# Reading a nanobody's interface with a hydrophobin

A phenylalanine in a loop of the target, a hydrophobin from Puccinia striiformis, lies where the starting nanobody's CDR3 meets its framework. Another target loop offers a serine to CDR2. All structures and binding effects here are computed, not measured.

Target sequence: MASIKIFSLFVAIALQGQAVLGQSCASKDFSQSVCGLVTFEGSKPVKFEVQLAEVDSSGQFSCDQQLTKMCCATDFKLGQTAKTQLVSVDLANFGTTCSTTTLKT

Starting nanobody: QVQLQESGGGLVQAGGSLRLSCAVSGSITPFDVMGWYRQAPGKQREFVASISIGGTADYRDSVKGRFTISRDNAKNTVYLQMNSLKPEDTAVYYCNAIRLNPYNPRVFREYWGQGTQVTVSS

A model of the two together, with the target as the first chain:
Amino acid sequence: MASIKIFSLFVAIALQGQAVLGQSCASKDFSQSVCGLVTFEGSKPVKFEVQLAEVDSSGQFSCDQQLTKMCCATDFKLGQTAKTQLVSVDLANFGTTCSTTTLKT
Amino acid sequence: QVQLQESGGGLVQAGGSLRLSCAVSGSITPFDVMGWYRQAPGKQREFVASISIGGTADYRDSVKGRFTISRDNAKNTVYLQMNSLKPEDTAVYYCNAIRLNPYNPRVFREYWGQGTQVTVSS
């Protein structure tokens, strides 16, 4: 139940409406919300890891500050381990199956 | 907004050379990493070469000594000089650019071109 005082709720709503633009995986073909990490050796990417993100009722999600929001293809097979931790995936999925360019605002 | 456009692909005989170029439009800010990947029919996209903003270059082992990556930060362009080409180098070559968040460099955005065909005949 909302226990927020009327004045506090009014101020919070106004600030949130101006300051926050959410991101989601709203594309039908890239609907899996993930937090990604790419490891580099020099300038070469050598490891790609993803973890499934929890999605709120508006379709938005967040990642730890050291991880990157990405969307993965809807049919990309991620096991249950990916729900609780970063898992290694084939590097070929970076920028193809999973990308930052499929995020919607 | 940001777009990557490859050029310089084509048909060449084995032992020949090609120079690929990738021009960036929609941003004048240099990228932290630029690179080249390739994909042959029925195969996964594979790394070819990359170069950092500071000029550190990295290569797939099978192209070392034959391919040279370079970049021109003022033109926001990356190049791949491909010498001693082999039929095994036949693929679509994709340009890649990565921008790191300056306040949190583990957060990134990647961009890809549409690819340019390289065909090496025997």

Residues are numbered sequentially along each chain, not by an antibody scheme, and every mutation is in the binder.

## The CDR loops across the site

How would you categorise T29S/R106G: affinity-enhancing, affinity-reducing or affinity-neutral? Strongly affinity-reducing, by prediction. In CDR3, Arg106 rests against target Gln66 and makes a backbone hydrogen bond to target Thr68, while Thr29 in CDR1 has no lasting contact. The mutant cannot be placed reliably. Position 106 is the likelier culprit, though this pair cannot establish that.

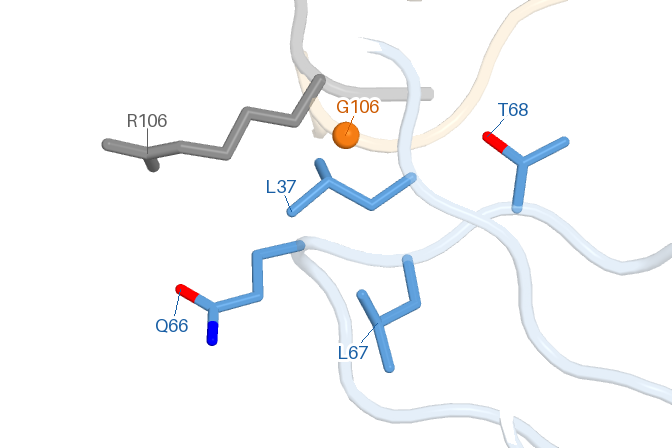
R106G near target Leu37, Gln66, Leu67 and Thr68, with the mutant overlaid on the earlier pose, the old side chain gray, the new orange and the target blue. The close-ups each come from a single predicted structure, whose polar contacts are dashed; only those that persist from model to model count as bonds in the text.

In your opinion, does S50Y/I98K push affinity up or down? The predicted affinity goes far down. Binder Ser50 hydrogen-bonds to target Ser43 and Lys44, and binder Ile98 lies against target Phe40 and Phe94. No dependable binding mode remains. Tyrosine may crowd the first site and lysine may bury a charge in the second.

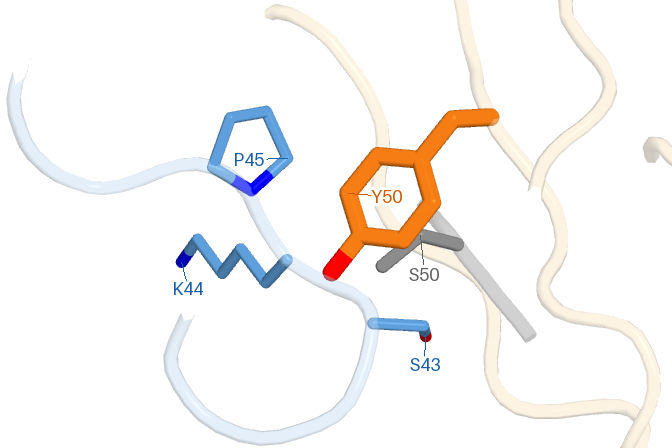
S50Y beside target Ser43, Lys44 and Pro45.

Would R106G alone bind more tightly or more loosely than the best design so far? Much more loosely, the prediction says. The complex is again uncertain, so T29S is not needed for that loss. Glycine removes the side chain that meets target Gln66 and probably makes this version of CDR3 too flexible.

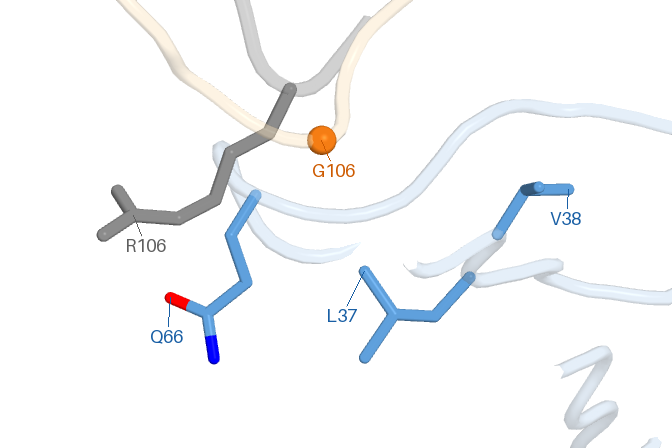
R106G beside target Leu37, Val38 and Gln66.

Is A57S/R109G affinity-enhancing, affinity-reducing or neutral? It is predicted to be sharply affinity-reducing. Binder Ala57 only grazes target Ser43, and binder Arg109 only brushes target Thr100, yet the mutant finds no convincing fit. Those contacts explain little, although glycine could loosen CDR3.

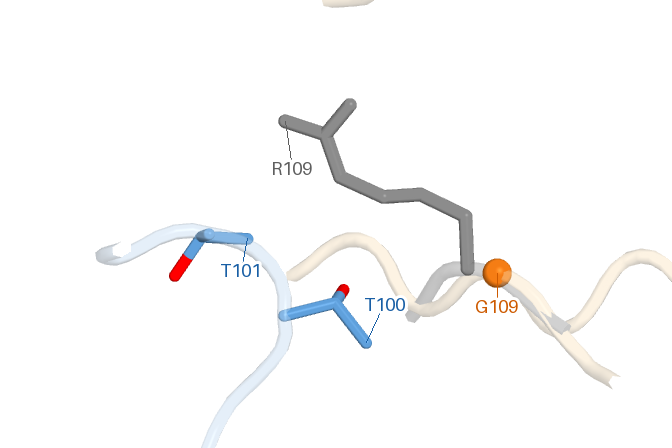
R109G near target Thr100 and Thr101.

Which way do you think A57S/V107T moves affinity? Steeply down, as modelled. Binder residue 57 stays on the fringe of target Ser43. In CDR3, Val107 skims target Gln65, Leu67 and Thr68, whereas threonine settles against Gln66 and Leu67. This closer contact does not account for the loss.

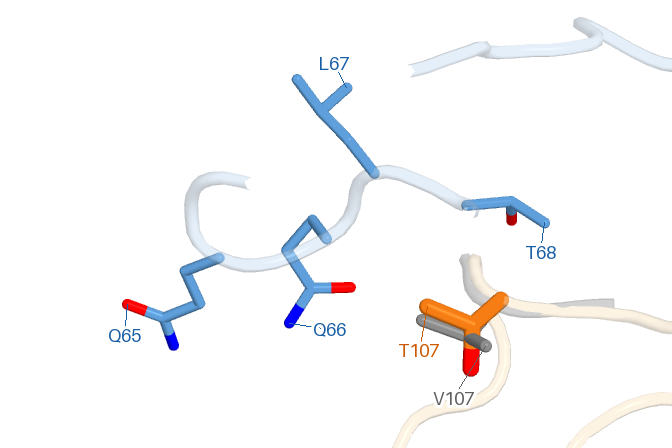
V107T with target Gln65, Gln66, Leu67 and Thr68.

Can you tell whether S50I/R109L tightens or loosens binding? It is expected to loosen it greatly, and no trustworthy complex emerges. Isoleucine lacks the hydroxyl that binder Ser50 offers the target loop at Ser43 and Lys44. Both bulky replacements at position 50 fare poorly, suggesting a small polar site, but neither comes alone: here binder Arg109, at the edge of target Thr100, changes too.

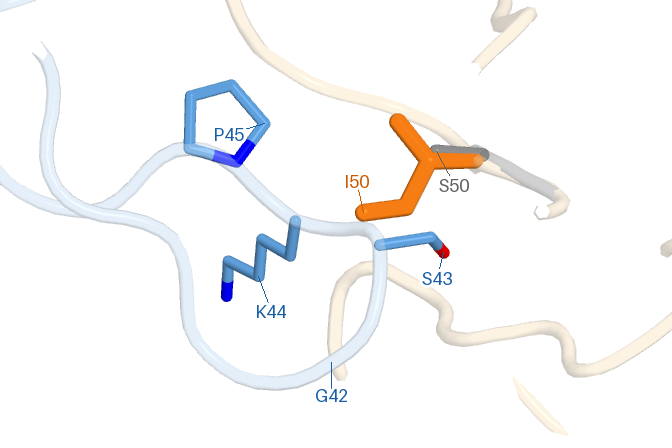
S50I, overlaid on the earlier pose, with target Gly42, Ser43, Lys44 and Pro45.

Where does I53S belong: enhancing, reducing or neutral? It enhances predicted affinity and is carried forward as the best design so far. Neither isoleucine nor serine at this CDR2 position keeps steady contact with the target, so the contacts offer no explanation. A polar side chain may simply suit a spot facing solvent.

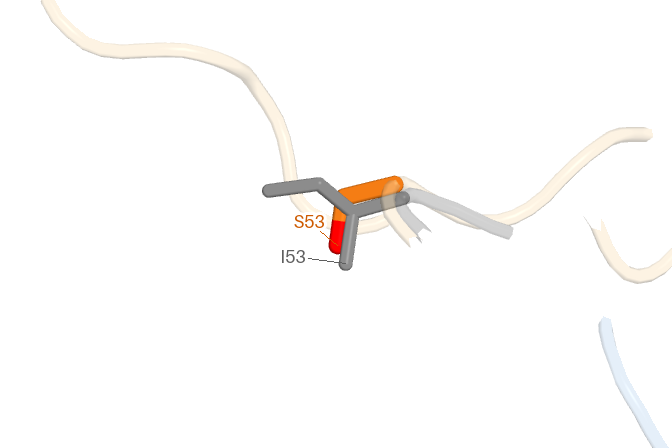
I53S, with no target residue close enough to draw.

## CDR3 along the target's threonines, CDR2 at its serine

Does E110M send affinity up or down? Far down, in the prediction. In CDR3, Glu110 lies against target Phe94, Ser99 and Thr100 and hydrogen-bonds to Thr100 through both side chain and backbone. Methionine keeps the backbone bond and reaches target Met70, but gives up the side-chain bonds, and binder Arg106 loses its bond to target Thr68. Extra nonpolar contact seems a poor exchange.

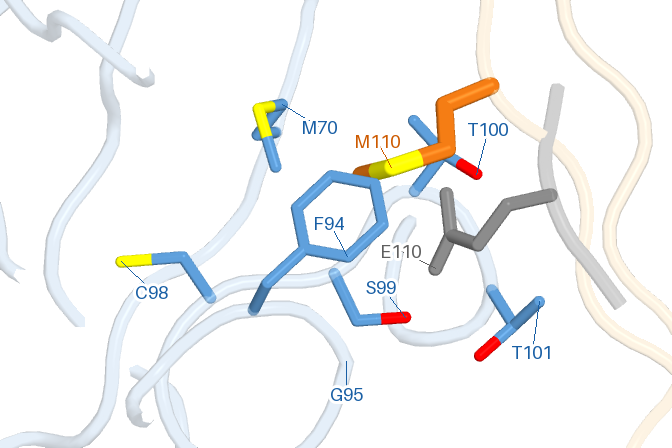
E110M among target Met70, Phe94, Gly95, Cys98, Ser99, Thr100 and Thr101.

Would you expect S52P/E110P to bind more tightly or more loosely than the best design so far? The computed answer is far more loosely. Binder Ser52 hardly meets target Ser43, whereas binder Glu110 is bonded to target Thr100, and the mutant has no settled placement. Proline restricts the backbone and cannot donate a hydrogen bond, so either loop could be disrupted.

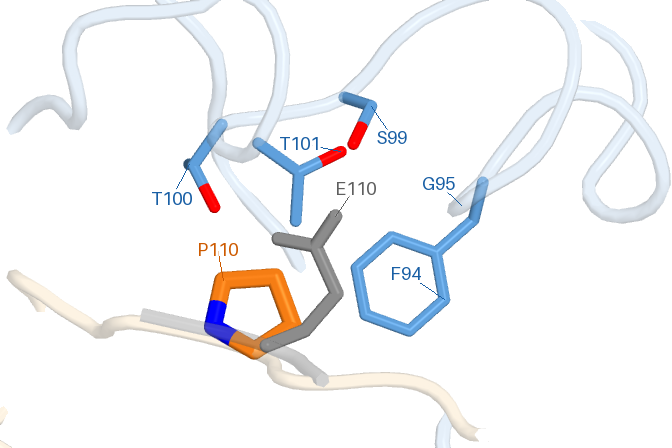
E110P near target Phe94, Gly95, Ser99, Thr100 and Thr101.

How would you class the effect of F108Y on affinity? Strongly reducing, by prediction. Binder Phe108 nestles among target Val38, Thr68, Met70, Phe94 and Thr100, with its backbone bonded to Thr68. Adding a single hydroxyl leaves no reliable complex, probably because this largely nonpolar pocket has no room or partner for it.

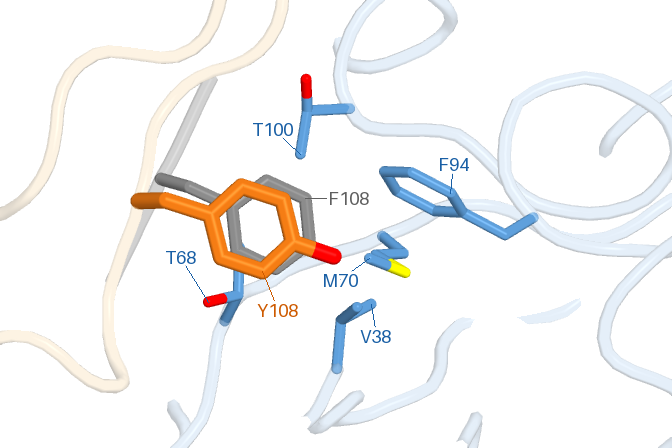
F108Y among target Val38, Thr68, Met70, Phe94 and Thr100.

What is your view of D58S/Y111F: affinity up or down? Down, as modelled. In CDR2, Asp58 bonds to both backbone and side chain of target Ser43 and leans on target Lys44. Serine keeps only the bond to the Ser43 side chain. Binder residue 111, previously without steady contact, now grazes target Thr101. The thinner CDR2 contact is the more plausible cause.

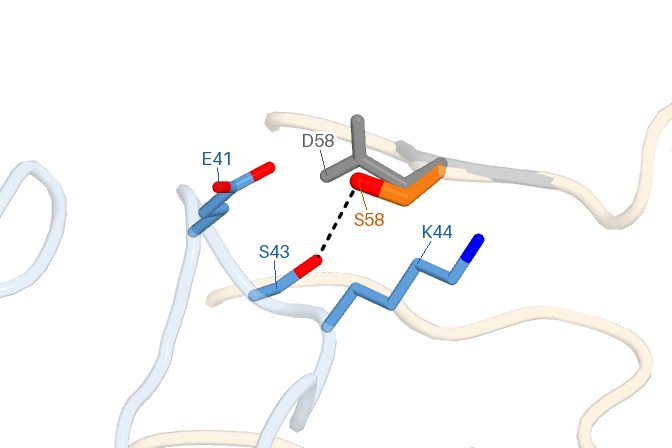
D58S near target Glu41, Ser43 and Lys44, with the old binder overlaid on the new pose.

Does D58E/F108Y hold the target more tightly or more loosely? Much more loosely, according to the prediction, with no credible fit. Glutamate keeps the charge of binder Asp58 but may overreach target Ser43. Since F108Y is already so damaging alone, however, this mutant says little about D58E.

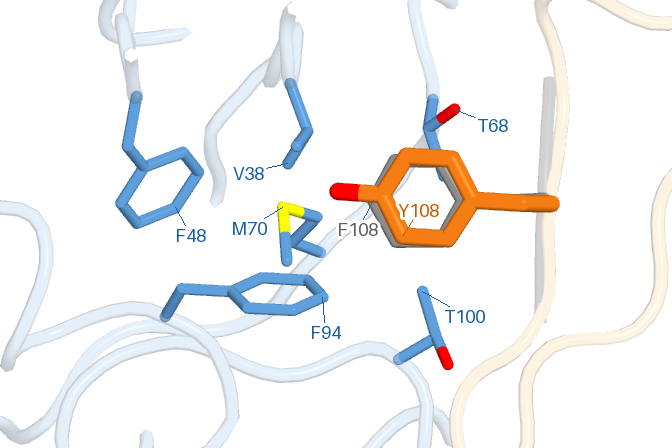
F108Y with target Val38, Phe48, Thr68, Met70, Phe94 and Thr100.

Would you call R106G/E110D enhancing, reducing or neutral? It is predicted to enhance affinity, and both mutations join I53S in the best design so far. Binder Asp110 retains the bonds to target Thr100 and adds one to target Ser99. Binder Gly106 gives up packing against target Leu37 and Gln66, but its backbone bonds to both Gln66 and Thr68. R106G alone harms the starting design, so its effect evidently depends on context. The shorter acid may seat CDR3 better, though I53S is also present now.

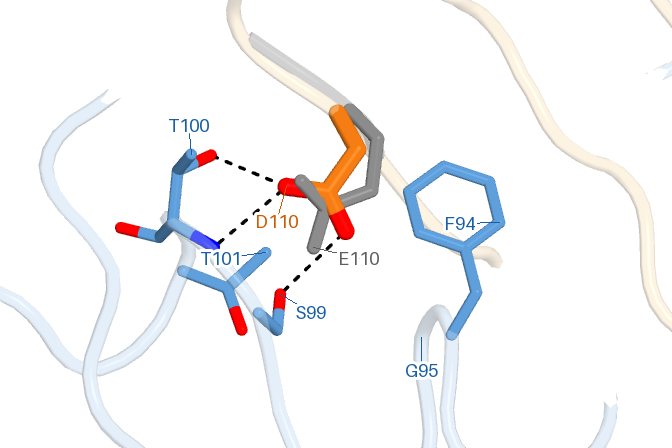
E110D beside target Phe94, Gly95, Ser99, Thr100 and Thr101.

Do you think A57T/D110S raises or lowers affinity? It lowers the predicted affinity greatly. Binder residue 57 still only skims target Ser43. Binder Ser110 keeps contact with target Phe94 and a backbone bond to target Thr100, but loses aspartate's side-chain bonds to Ser99 and Thr100. That loss probably outweighs a new contact between binder Phe108 and target Thr100, although A57T may contribute.

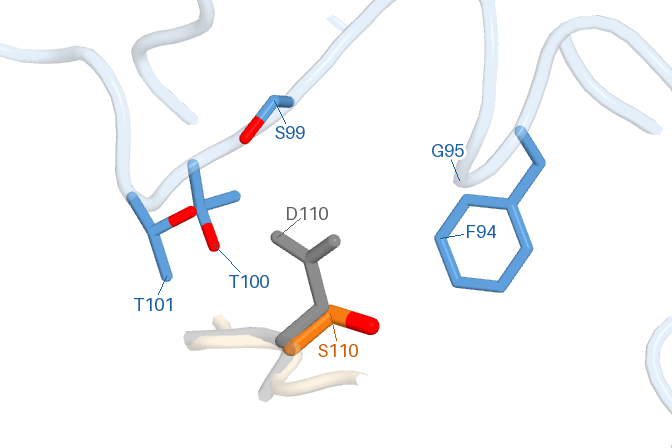
D110S beside target Phe94, Gly95, Ser99, Thr100 and Thr101.

## Around target Gln66 and the other loop contacts

Could you say whether G106P binds more tightly or more loosely than the best design so far? More loosely, as computed. Proline presses on target Leu37 and Gln66, and binder Val107 and Phe108 gain contacts, but glycine's backbone bonds to target Gln66 and Thr68 disappear. Hydrogen bonding appears to matter more here than added packing.

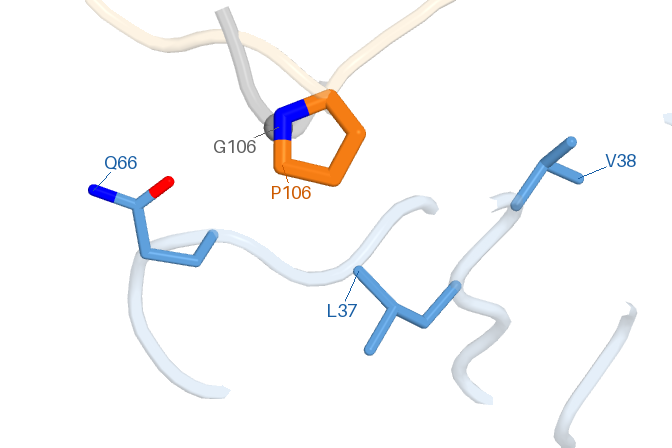
G106P near target Leu37, Val38 and Gln66.

Which category fits D58W/V107N: enhancing, reducing or neutral? The prediction is a large reduction in affinity. Tryptophan spreads over the target from Glu41 to Lys44 without aspartate's bonds to Ser43. Binder Thr56 also loses its bond to that serine, and binder Phe108 slips off target Met70. Binder residue 107 remains marginal to target Leu67 and Thr68, so suspicion falls mainly on the tryptophan.

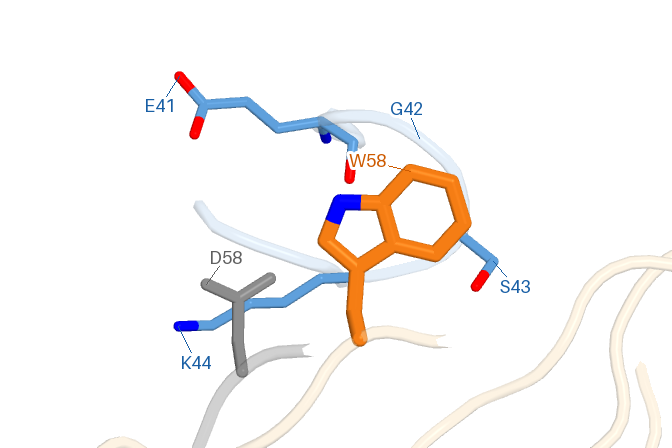
D58W with target Glu41, Gly42, Ser43 and Lys44.

Would you guess that I98L/G106S takes affinity up or down? Up, by prediction, and both mutations are kept. Binder Ser106 hydrogen-bonds to the backbone and side chain of target Gln66 while keeping the bond to target Thr68, and binder Val107 closes in on Gln66. Binder Leu98 keeps target Phe40 but leaves Phe94. The backbone bonds from binder Ser50 and Thr56 to target Ser43 are lost, as is the bond from binder Asp110 to target Ser99. Serine's hydroxyl and lower flexibility may compensate, but neither mutation is tested alone.

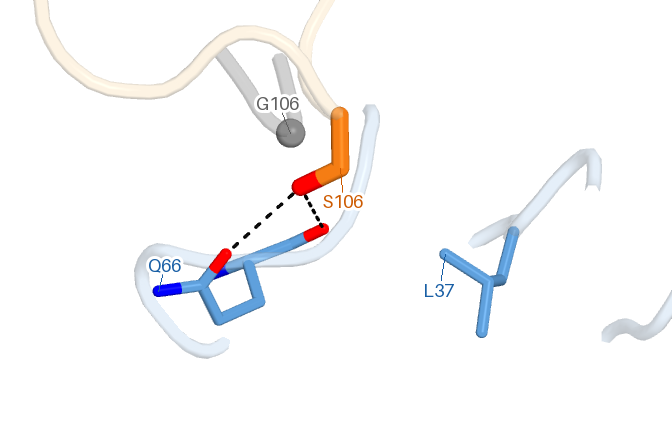
G106S beside target Leu37 and Gln66.

Does R109V bind more tightly or more loosely than the best design so far? Neither: it is predicted to bind about as well, and is not kept. Binder Arg109 brushes target Gln23 and Thr100, and valine brushes only Thr100, so the positive charge seems to add little.

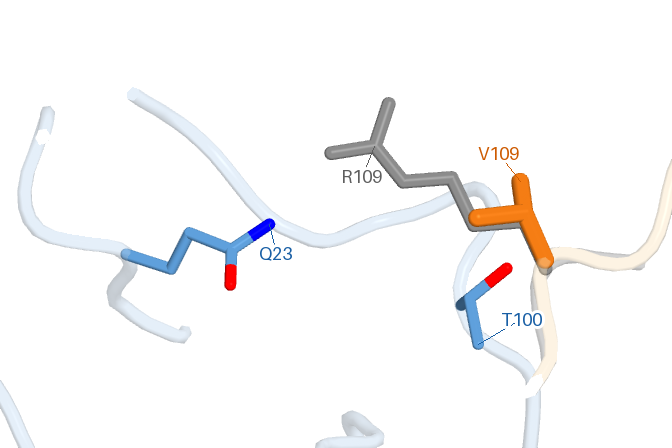
R109V near target Gln23 and Thr100.

## The whole interface

The best design overall is I53S/I98L/R106S/E110D. It is predicted to bind far better than the starting nanobody, with a confidently modelled interface.

Final sequence: QVQLQESGGGLVQAGGSLRLSCAVSGSITPFDVMGWYRQAPGKQREFVASISSGGTADYRDSVKGRFTISRDNAKNTVYLQMNSLKPEDTAVYYCNALRLNPYNPSVFRDYWGQGTQVTVSS

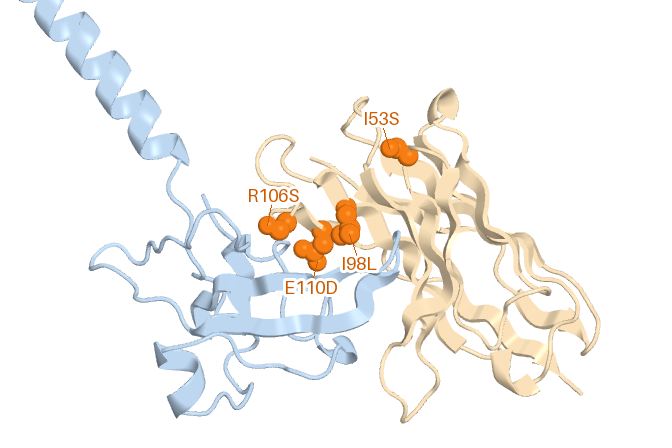
The final complex, with the target pale blue, the binder pale orange and side chains that differ from the start as orange spheres.

In the binder's CDR3, the predictions favor phenylalanine at 108 for the pocket around target Val38, Met70 and Phe94, and an acid at 110 to bond with target Thr100. The preferred combination has aspartate there, nonpolar leucine at 98 against target Phe40, and serine at 106 bonding to target Gln66 and Thr68. In CDR2, they favor small polar Ser50 and Asp58 around target Ser43, with serine at 53 away from the contact. Framework Phe47 and Trp112, never varied, meet target Lys44 and Phe94 respectively.

The predictions disfavor tyrosine at binder position 108, methionine at 110 and proline at 106. Paired mutations also caution against bulk at 50 or 58 and a charge at 98. On this surface, extra packing tends to fare poorly when it costs the hydrogen bonds to target Ser43, Thr68 or Thr100.